Scientist: The target is a BrnT family toxin from Acidobacteriota: MRFNYDKAKSERLRKKRGVGFEEVRELFYGPYYLDQILDEPEQWVAIGWVGAQLYSVVYEERTDENGLYYHLVTLWKATKAERLKYEEHS

The starting antibody Fv, with heavy (HC) and light (LC) chains each numbered sequentially, is: VH: QVQLQQWGAGLLKPSETLSLTCAVYGGSSSIEFASWIRQPPGKGLEWIGEIRFGGITTYNPSLKSRVTMSVDTSKNQFSLKVSSVTAADTAVYFCARILIPSGRMDVWGKGTTVTVSS VL: QSVLTQPPSASGTPGQRVSISCSGSSSNIEDNFVWWYQQLPGTAPKLLIFQDKKRPSGVPDRFSGSKSGTSASLAISGLRSEDEADYYCAAWLNIRQITVFGTGTKVTVL

Co-folded model of the target and the binder:
């Protein structure tokens, strides 16, 4: 998978929320819940595990000269509602 | 452009093991997920399972006791085995590439006809 | 529950609009994304619609998908003879990452 993101934002998120975009990529290789949250621009939320903690990550599907890639927008530790949604679909 | 080519044994006797292989051509090395689907003569599509890069598998619960999928990353090949076949396993077997995170099967192989004798 | 039900057949004359329903439940249609596949006679399935309503590059805009509650629908406007095929809906179940296909609909162009 090809990912792109703001590295400075990644460091800020790591300090504030526990992981940055580099770590959250792990989420996509395990079980995850996917939902579309915005149509224009098209944005997705994925809920899944990063280590032992459940996280939510927002991303956009984008294209460049090398094809498809995923721009990581933001992340947070899964809320109680998001955890329940994940568990309901397990 | 990415293409999938399939091969394997076409005629089997009951109790034998079906073995099929799917190879990826003409594309990037970024195919991380593949699926196997079958279609009995005159019937609909049945999803068999999915394999991810690193060998993680998810199977159709109705078939999971008899199905094994594997990946050979050095050859960019995906394999399907179905043990203890019966006439009910007679079908055309397709492999397909899955694009994550959307889970769409965007490129399919042409199919391999498998016949299990009565 | 784990079955997506489609009508066995649908038909129309050239130029008409044909709709195919795909009925399921909250656990497979409402809460998940729906795909549509076209299978021309003697060929492999082809992705027609993904994520309920999105068209891959190369799929004509006369094919459209929609979803409401526990039901999804594929519409073919301006029906053409080359649209005579079998059509399957599918749901990709979140977290489990398993695919459930619909029962299939044969579209005949009269």
């Amino acid at each position: 998978m090809r990912f792109n993101y703001d590295k400075a934002k990644s460091e800020r998120l790591r300090k504030k929320r526990g992981v940055g975009f580099e770590e959250v990529r792990e989420l996509f290789y395990g079980p995850y819940y996917l939902d579309q949250i915005l149509d224009e621009p098209e944005q997705w939320v994925a809920i899944g595990w990063v280590g032992a903690q459940l996280y939510s990550v927002v991303y956009e599907e984008r294209t460049d000269e090398n094809g498809l890639y995923y721009h990581l927008v933001t992340l947070w530790k899964a809320t109680k509602a998001e955890r329940l949604k994940y568990e309901e679909h397990s | 452009q990415v293409q999938l080519q399939q091969w394997g044994a076409g005629l089997l006797k009951p109790s034998e093991t079906l073995s099929l292989t799917c190879a990826v051509y003409g594309g990037s090395s970024s195919i991380e997920f593949a699926s196997w689907i079958r279609q009995p003569p005159g019937k609909g599509l049945e999803w068999i399972g999915e394999i991810r890069f690193g060998g993680i598998t998810t199977y159709n619960p109705s078939l999971k006791s008899r199905v094994t999928m594997s990946v050979d990353t050095s050859k960019n090949q995906f394999s399907l085995k179905v043990s203890s076949v019966t006439a009910a396993d007679t079908a055309v077997y397709f492999c397909a590439r899955i694009l994550i995170p959307s889970g769409r099967m965007d490129v399919w192989g042409k199919g391999t006809t498998v016949t299990v004798s009565s | 529950q784990s079955v997506l039900t489609q009508p066995p057949s649908a038909s129309g004359t050239p130029g008409q609009r044909v709709s195919i329903s795909c009925s399921g439940s909250s656990s497979n249609i409402e809460d998940n994304f729906v795909w549509w596949y076209q299978q021309l006679p003697g060929t492999a399935p082809k992705l027609l619609i993904f994520q309920d309503k999105k068209r891959p590059s190369g799929v004509p805009d006369r094919f459209s998908g929609s979803k409401s509650g526990t039901s999804a629908s594929l519409a073919i406007s301006g029906l053409r003879s080359e649209d005579e095929a079998d059509y399957y809906c599918a749901a990709w179940l979140n977290i489990r990452q398993i695919t459930v296909f619909g029962t299939g609909t044969k579209v005949t162009v009269l």

Colleague: All the structures and binding changes here are computed predictions, not measurements.

Scientist: What does LC F33T do?

Colleague: LC Phe33 lies against target Leu34, Asp35, Gln36 and Trp44. The swap is expected to reduce affinity, so the start remains the current lead. No reliable pose emerges; threonine is probably too small to cover that patch.

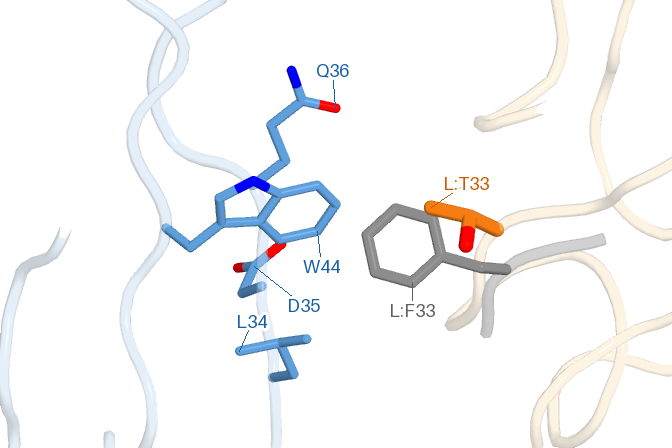
LC F33T beside target Leu34 and Trp44, with the old side chain gray, the new one orange and target residues blue. Each close-up shows one of several predicted models, with close polar atoms joined by dashes; the discussion ignores those that don't recur across predictions.

Scientist: And HC I100G with LC Q51L?

Colleague: HC Ile100 touches target Met1 and makes a backbone hydrogen bond to Tyr70, while LC Gln51 rests on target Trp44. This variant ranks far better and becomes the current lead. The glycine only grazes Tyr70, HC Pro101 now reaches Met1, and the leucine stays on Trp44. Glycine may let the loop settle, and leucine may suit the aromatic ring, but their effects cannot be separated.

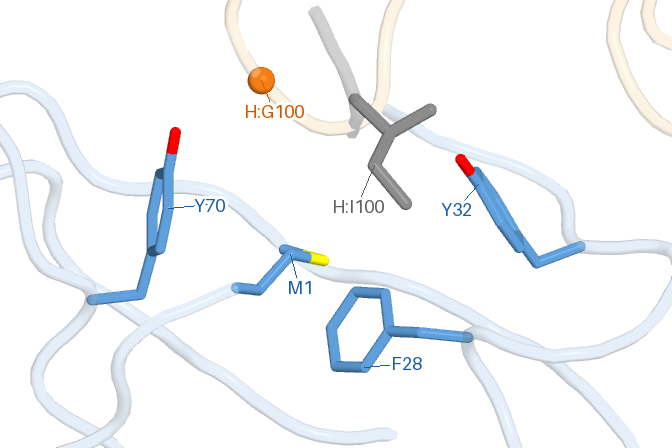
HC I100G near target Met1 and Tyr70.

Scientist: What about LC L51N with LC R96F?

Colleague: LC Leu51 sits on target Trp44, and LC Arg96 skims target His89. The pair comes out behind. Asparagine keeps the Trp44 contact and phenylalanine meets target Ser90, so the contacts offer no clear explanation.

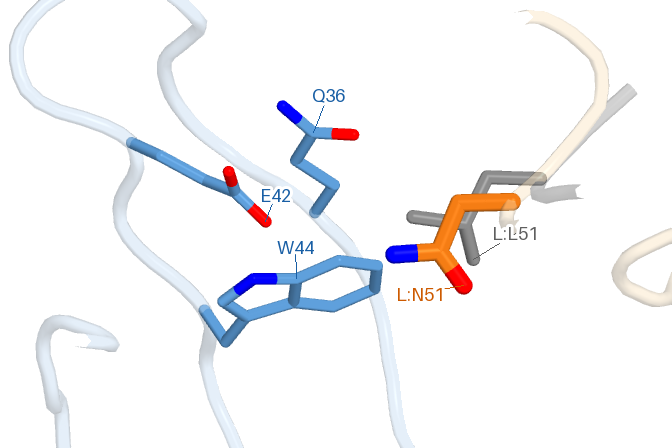
LC L51N near target Gln36, Glu42 and Trp44.

Scientist: How does HC S102Y with LC L51W fare?

Colleague: HC Ser102 lightly touches target Tyr32 and Leu34, and LC Leu51 contacts target Trp44. The variant ranks far worse. It has no dependable pose, perhaps because the large rings crowd the interface.

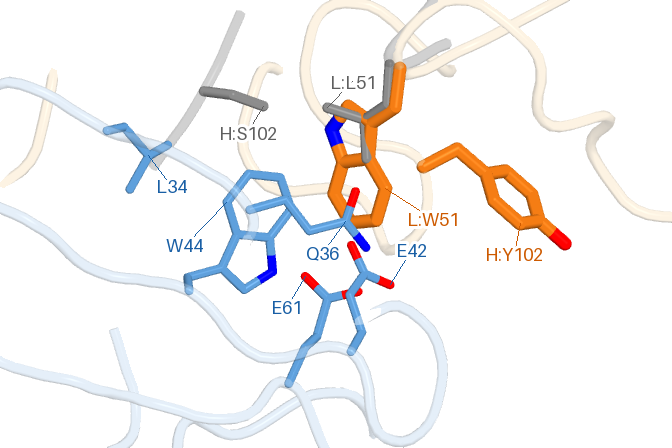
LC L51W and HC S102Y laid onto the earlier pose, near target Leu34 and Trp44.

Scientist: And LC F33I with LC R96Y?

Colleague: LC Phe33 covers the target patch around Leu34 and Trp44, while LC Arg96 just reaches target His89. These swaps are predicted to be very harmful. The binder's placement is uncertain. Isoleucine branches near the backbone, as threonine does, which might fit poorly, though the tyrosine could also be responsible.

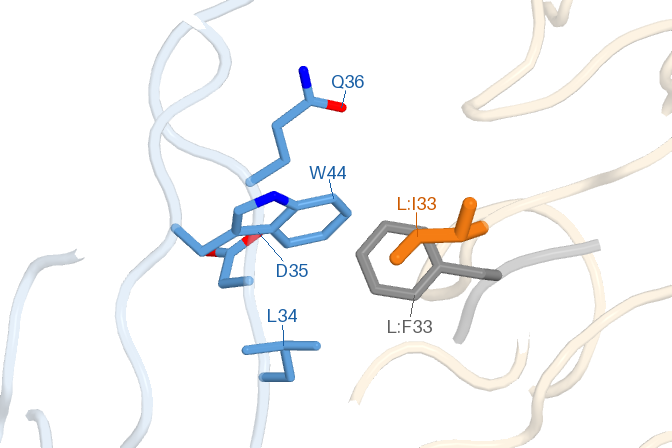
LC F33I beside target Leu34, Gln36 and Trp44.

Scientist: What happens with HC G100Y alone?

Colleague: HC Gly100, in CDR-H3, has only a glancing contact with target Tyr70. Tyrosine is expected to reduce affinity sharply. No convincing complex is predicted, and the loop may need glycine's compactness or backbone freedom.

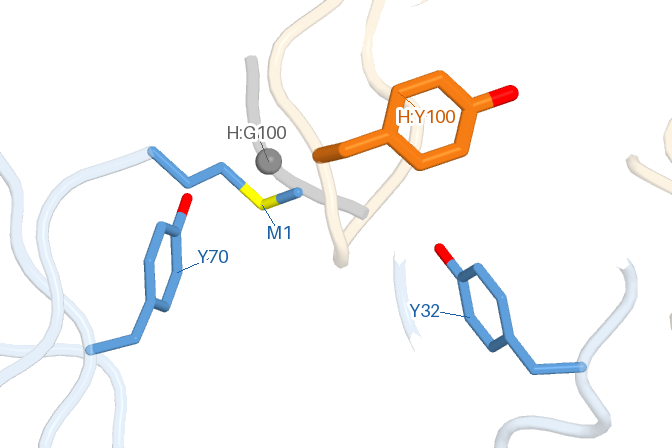
HC G100Y near target Met1, Tyr32 and Tyr70.

Scientist: And LC K54L with LC I95W?

Colleague: LC Lys54 forms salt bridges with target Asp39 and Glu42. LC Ile95 shares a backbone hydrogen bond with target Tyr32 and nestles against Tyr33, Tyr86 and His89. The variant comes out far behind, with no trustworthy pose. Lost charge pairing, an oversized tryptophan or both could explain it.

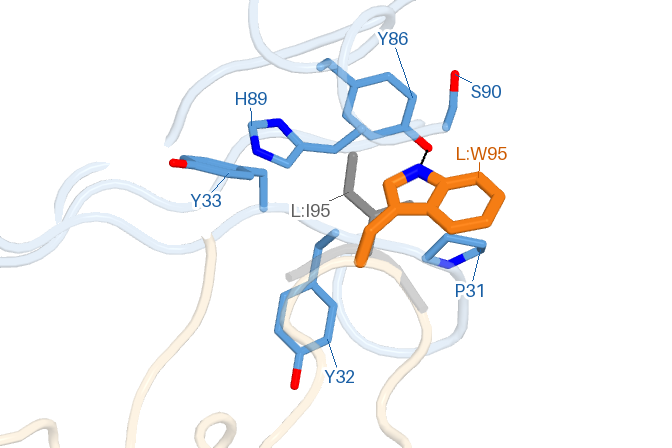
LC I95W among target Tyr33, Tyr86 and His89.

Scientist: What about LC N94L with LC R96V?

Colleague: LC Asn94 contacts target Tyr33 and Leu34 and hydrogen-bonds to the Leu34 backbone; LC Arg96 brushes target His89. Together the swaps rank far worse. The pose is unresolved, but leucine's side chain cannot hydrogen-bond to that strand, which may contribute.

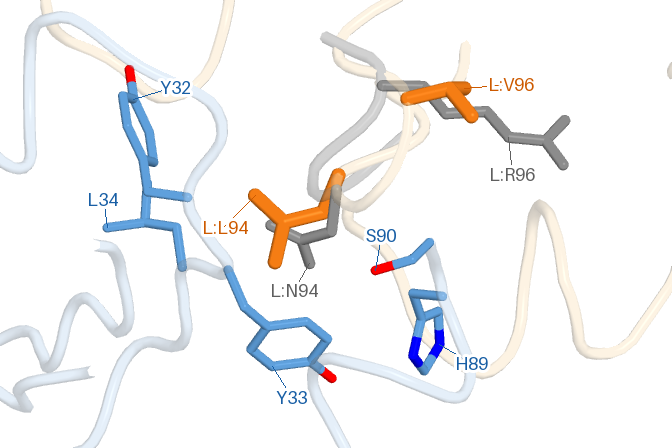
LC N94L and R96V laid onto the earlier pose, near target Leu34 and His89.

Scientist: How about LC F33M with LC L51P?

Colleague: Both old residues touch target Trp44, and LC Phe33 also spans target Leu34 to Gln36. The pair is predicted to be helpful, and both swaps enter the current lead. Methionine keeps Leu34 and Trp44, proline has no lasting target contact, and LC Asp31 loses its hydrogen bond to target His89. These contacts don't explain the gain; methionine may fit more comfortably, or proline may steady CDR-L2.

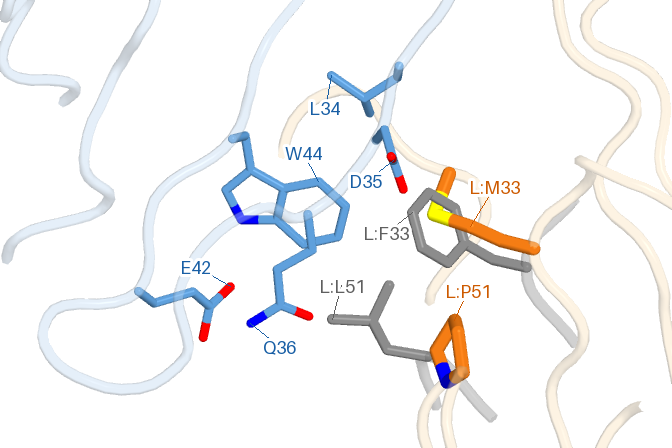
LC F33M and L51P near target Leu34 and Trp44.

Scientist: And HC R104M with LC I95E?

Colleague: HC Arg104 now makes a salt bridge with target Glu42, and LC Ile95 lies among target Pro31, Tyr32, Tyr33, Tyr86 and His89. A large drop in affinity is expected. The binder adopts a different pose, with glutamate pairing with target Arg17 and methionine grazing target Ile37 and Leu38. A charge probably suits the original aromatic site poorly, and the lost bridge may matter too.

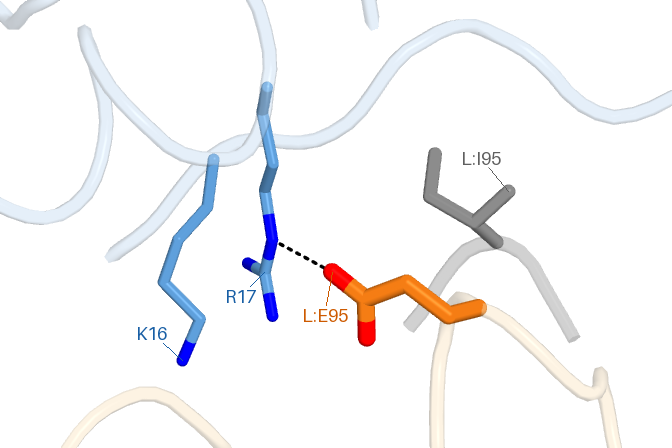
LC I95E near target Lys16 and Arg17, with the old binder laid onto the new pose.

Scientist: What do HC F53L and HC R104N do?

Colleague: HC Phe53 leans on target Met1, Phe28 and Tyr29, while HC Arg104 pairs with target Glu42. This variant ranks worse. Leucine retains Phe28 and Tyr29 but misses Met1, and asparagine finds no stable partner. Either loss could account for the result.

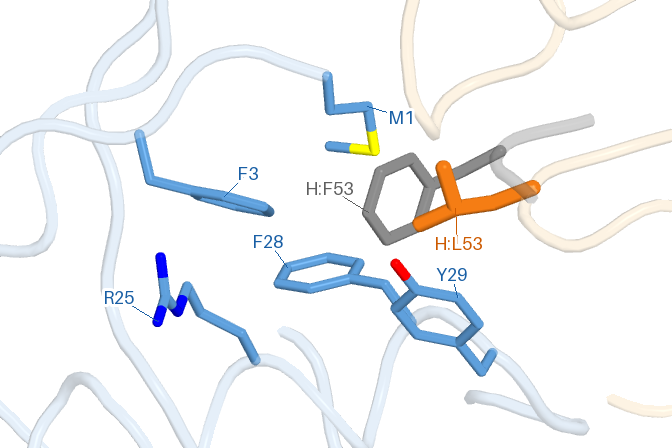
HC F53L near target Met1, Phe28 and Tyr29.

Scientist: And HC P101W with LC W92L?

Colleague: HC Pro101 sits among target Met1, Phe28, Tyr32, Tyr59 and Tyr70, with a backbone hydrogen bond to Tyr32, which LC Trp92 also touches. The prediction puts this pair behind. The new tryptophan keeps that bond and trades Tyr70 for target Phe3. The leucine loses touch with the target, and LC Gln97 loses its hydrogen bond to target Gly30. Disturbed packing around Tyr32 is a plausible cause.

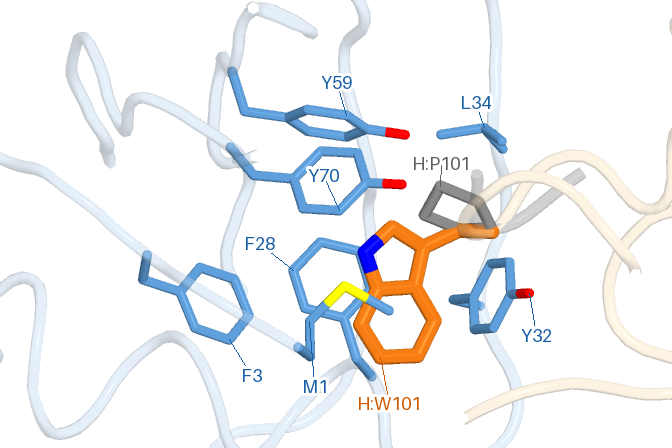
HC P101W among target Phe3, Phe28, Tyr32 and Tyr70.

Scientist: What about HC S102F with LC M33L?

Colleague: HC Ser102 skims target Leu34, and LC Met33 contacts both that residue and target Trp44. The combination is predicted to be very harmful. It yields no reliable pose, possibly because the ring lacks room, although leucine may share the blame.

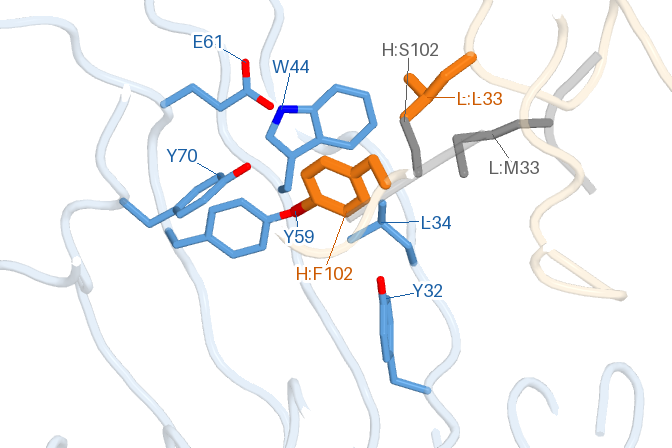
HC S102F and LC M33L near target Leu34, Trp44 and Tyr59.

Scientist: And HC S102Y with LC R96N?

Colleague: Both old contacts are faint, HC Ser102 with target Leu34 and LC Arg96 with target His89. The variant comes out far behind and cannot be placed with confidence. Each aromatic at HC 102 accompanies a large predicted loss, suggesting tight space, though none is tested alone.

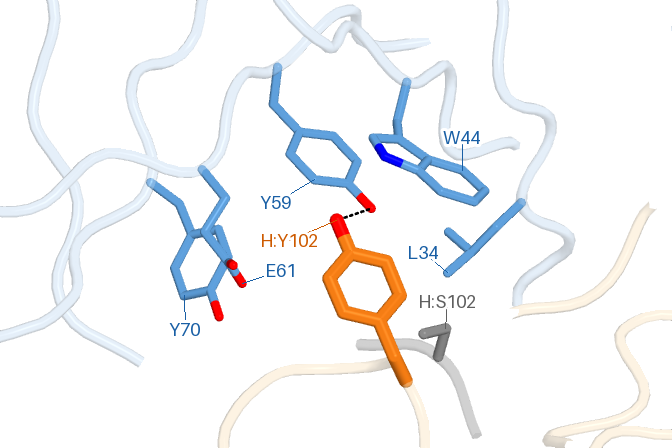
HC S102Y near target Leu34, Tyr59 and Glu61.

Scientist: How does LC I95V fare?

Colleague: LC Ile95 contacts target Pro31 through Tyr33, plus Tyr86 and His89. Valine is expected to enhance affinity and joins the current lead. It keeps the backbone bond to target Tyr32 and rests against Tyr33, Tyr86, His89 and Ser90. LC Asn94 gains target His89 and LC Arg96 gains Ser90, so the smaller side chain may let CDR-L3 sit closer.

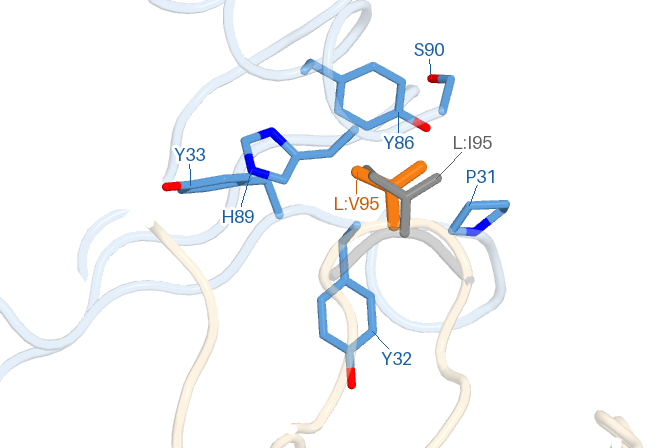
LC I95V among target Tyr33, Tyr86, His89 and Ser90.

Scientist: And LC W92F with LC Q97D?

Colleague: LC Trp92 lies against target Tyr32, and LC Gln97 hydrogen-bonds to the target Gly30 backbone. The pair ranks far worse, with no settled pose. The smaller ring may cover Tyr32 less well, and the shorter, charged aspartate probably cannot replace glutamine's bond.

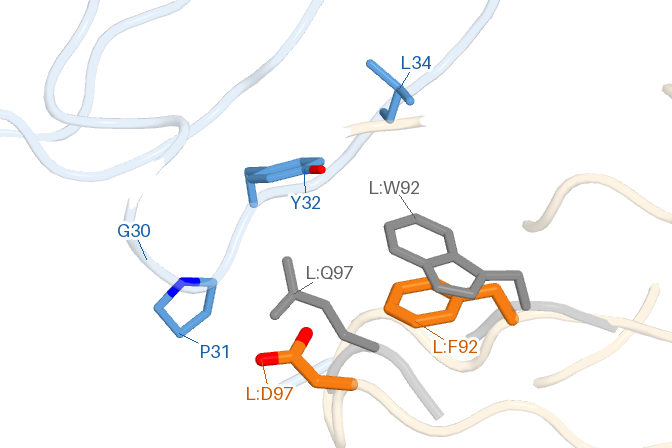
LC Q97D and W92F laid onto the earlier pose, near target Gly30 and Tyr32.

Scientist: What does HC G100W do?

Colleague: HC Gly100 still only brushes target Tyr70. The swap is predicted to be harmful. Tryptophan contacts target Met1, Phe3, Phe28 and Tyr70, with a backbone bond to Tyr70, but HC Pro101 loses Met1. The added contacts may come at the expense of loop shape. Tyrosine's larger penalty, in an earlier lead, suggests size isn't the whole story.

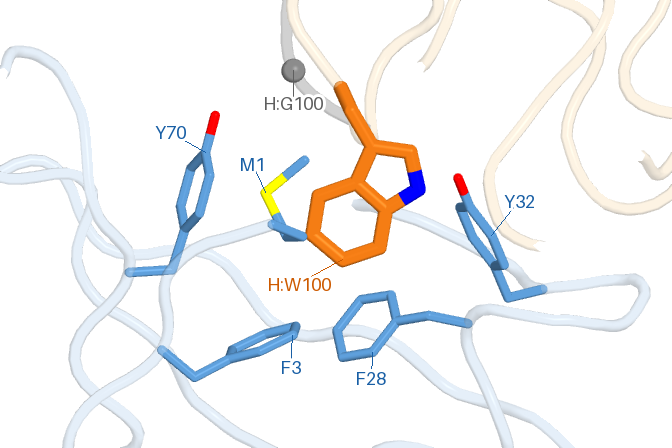
HC G100W near target Met1, Phe3, Phe28 and Tyr70.

Scientist: Which design ranks best overall?

Colleague: The one carrying HC I100G with LC F33M, Q51P and I95V. It has a confidently predicted interface and ranks far better than the start: VH: QVQLQQWGAGLLKPSETLSLTCAVYGGSSSIEFASWIRQPPGKGLEWIGEIRFGGITTYNPSLKSRVTMSVDTSKNQFSLKVSSVTAADTAVYFCARILGPSGRMDVWGKGTTVTVSS VL: QSVLTQPPSASGTPGQRVSISCSGSSSNIEDNMVWWYQQLPGTAPKLLIFPDKKRPSGVPDRFSGSKSGTSASLAISGLRSEDEADYYCAAWLNVRQITVFGTGTKVTVL

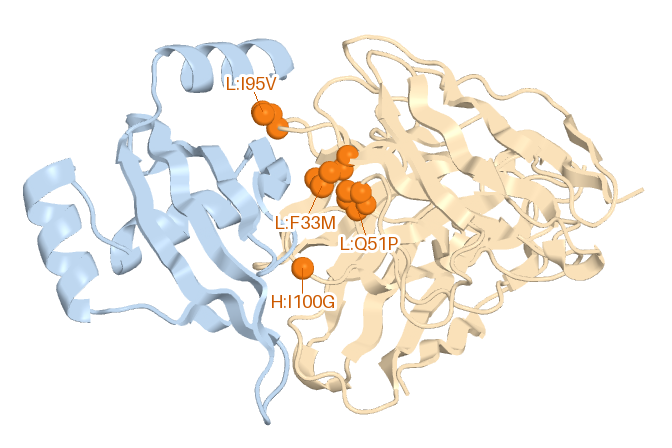
The final complex, with the target pale blue, the binder pale orange and side chains that differ from the start as orange spheres.

Scientist: So what does this target want from a binder?

Colleague: The predictions favor compact nonpolar residues against its aromatic patches: HC Pro101 among target Phe28, Tyr32, Tyr59 and Tyr70, and LC Val95 against target Tyr33, Tyr86 and His89. Glycine is preferred at HC 100. With less certainty, since the swaps come in pairs, they favor HC Phe53 on target Tyr29, LC Trp92 on target Tyr32, and flexible LC Met33 on target Leu34 and Trp44, accompanied by LC Pro51. The same caution applies to keeping the amides of LC Asn94 and Gln97 for bonds to the target backbone, and the positive HC Arg104 and LC Lys54, which end up paired with target Glu61 and Glu42 respectively.

The predictions argue against large rings at HC 100 and threonine at LC 33, and probably against rings at HC 102 and bulk or negative charge at LC 95. A comfortable fit appears to count for more than extra contacts.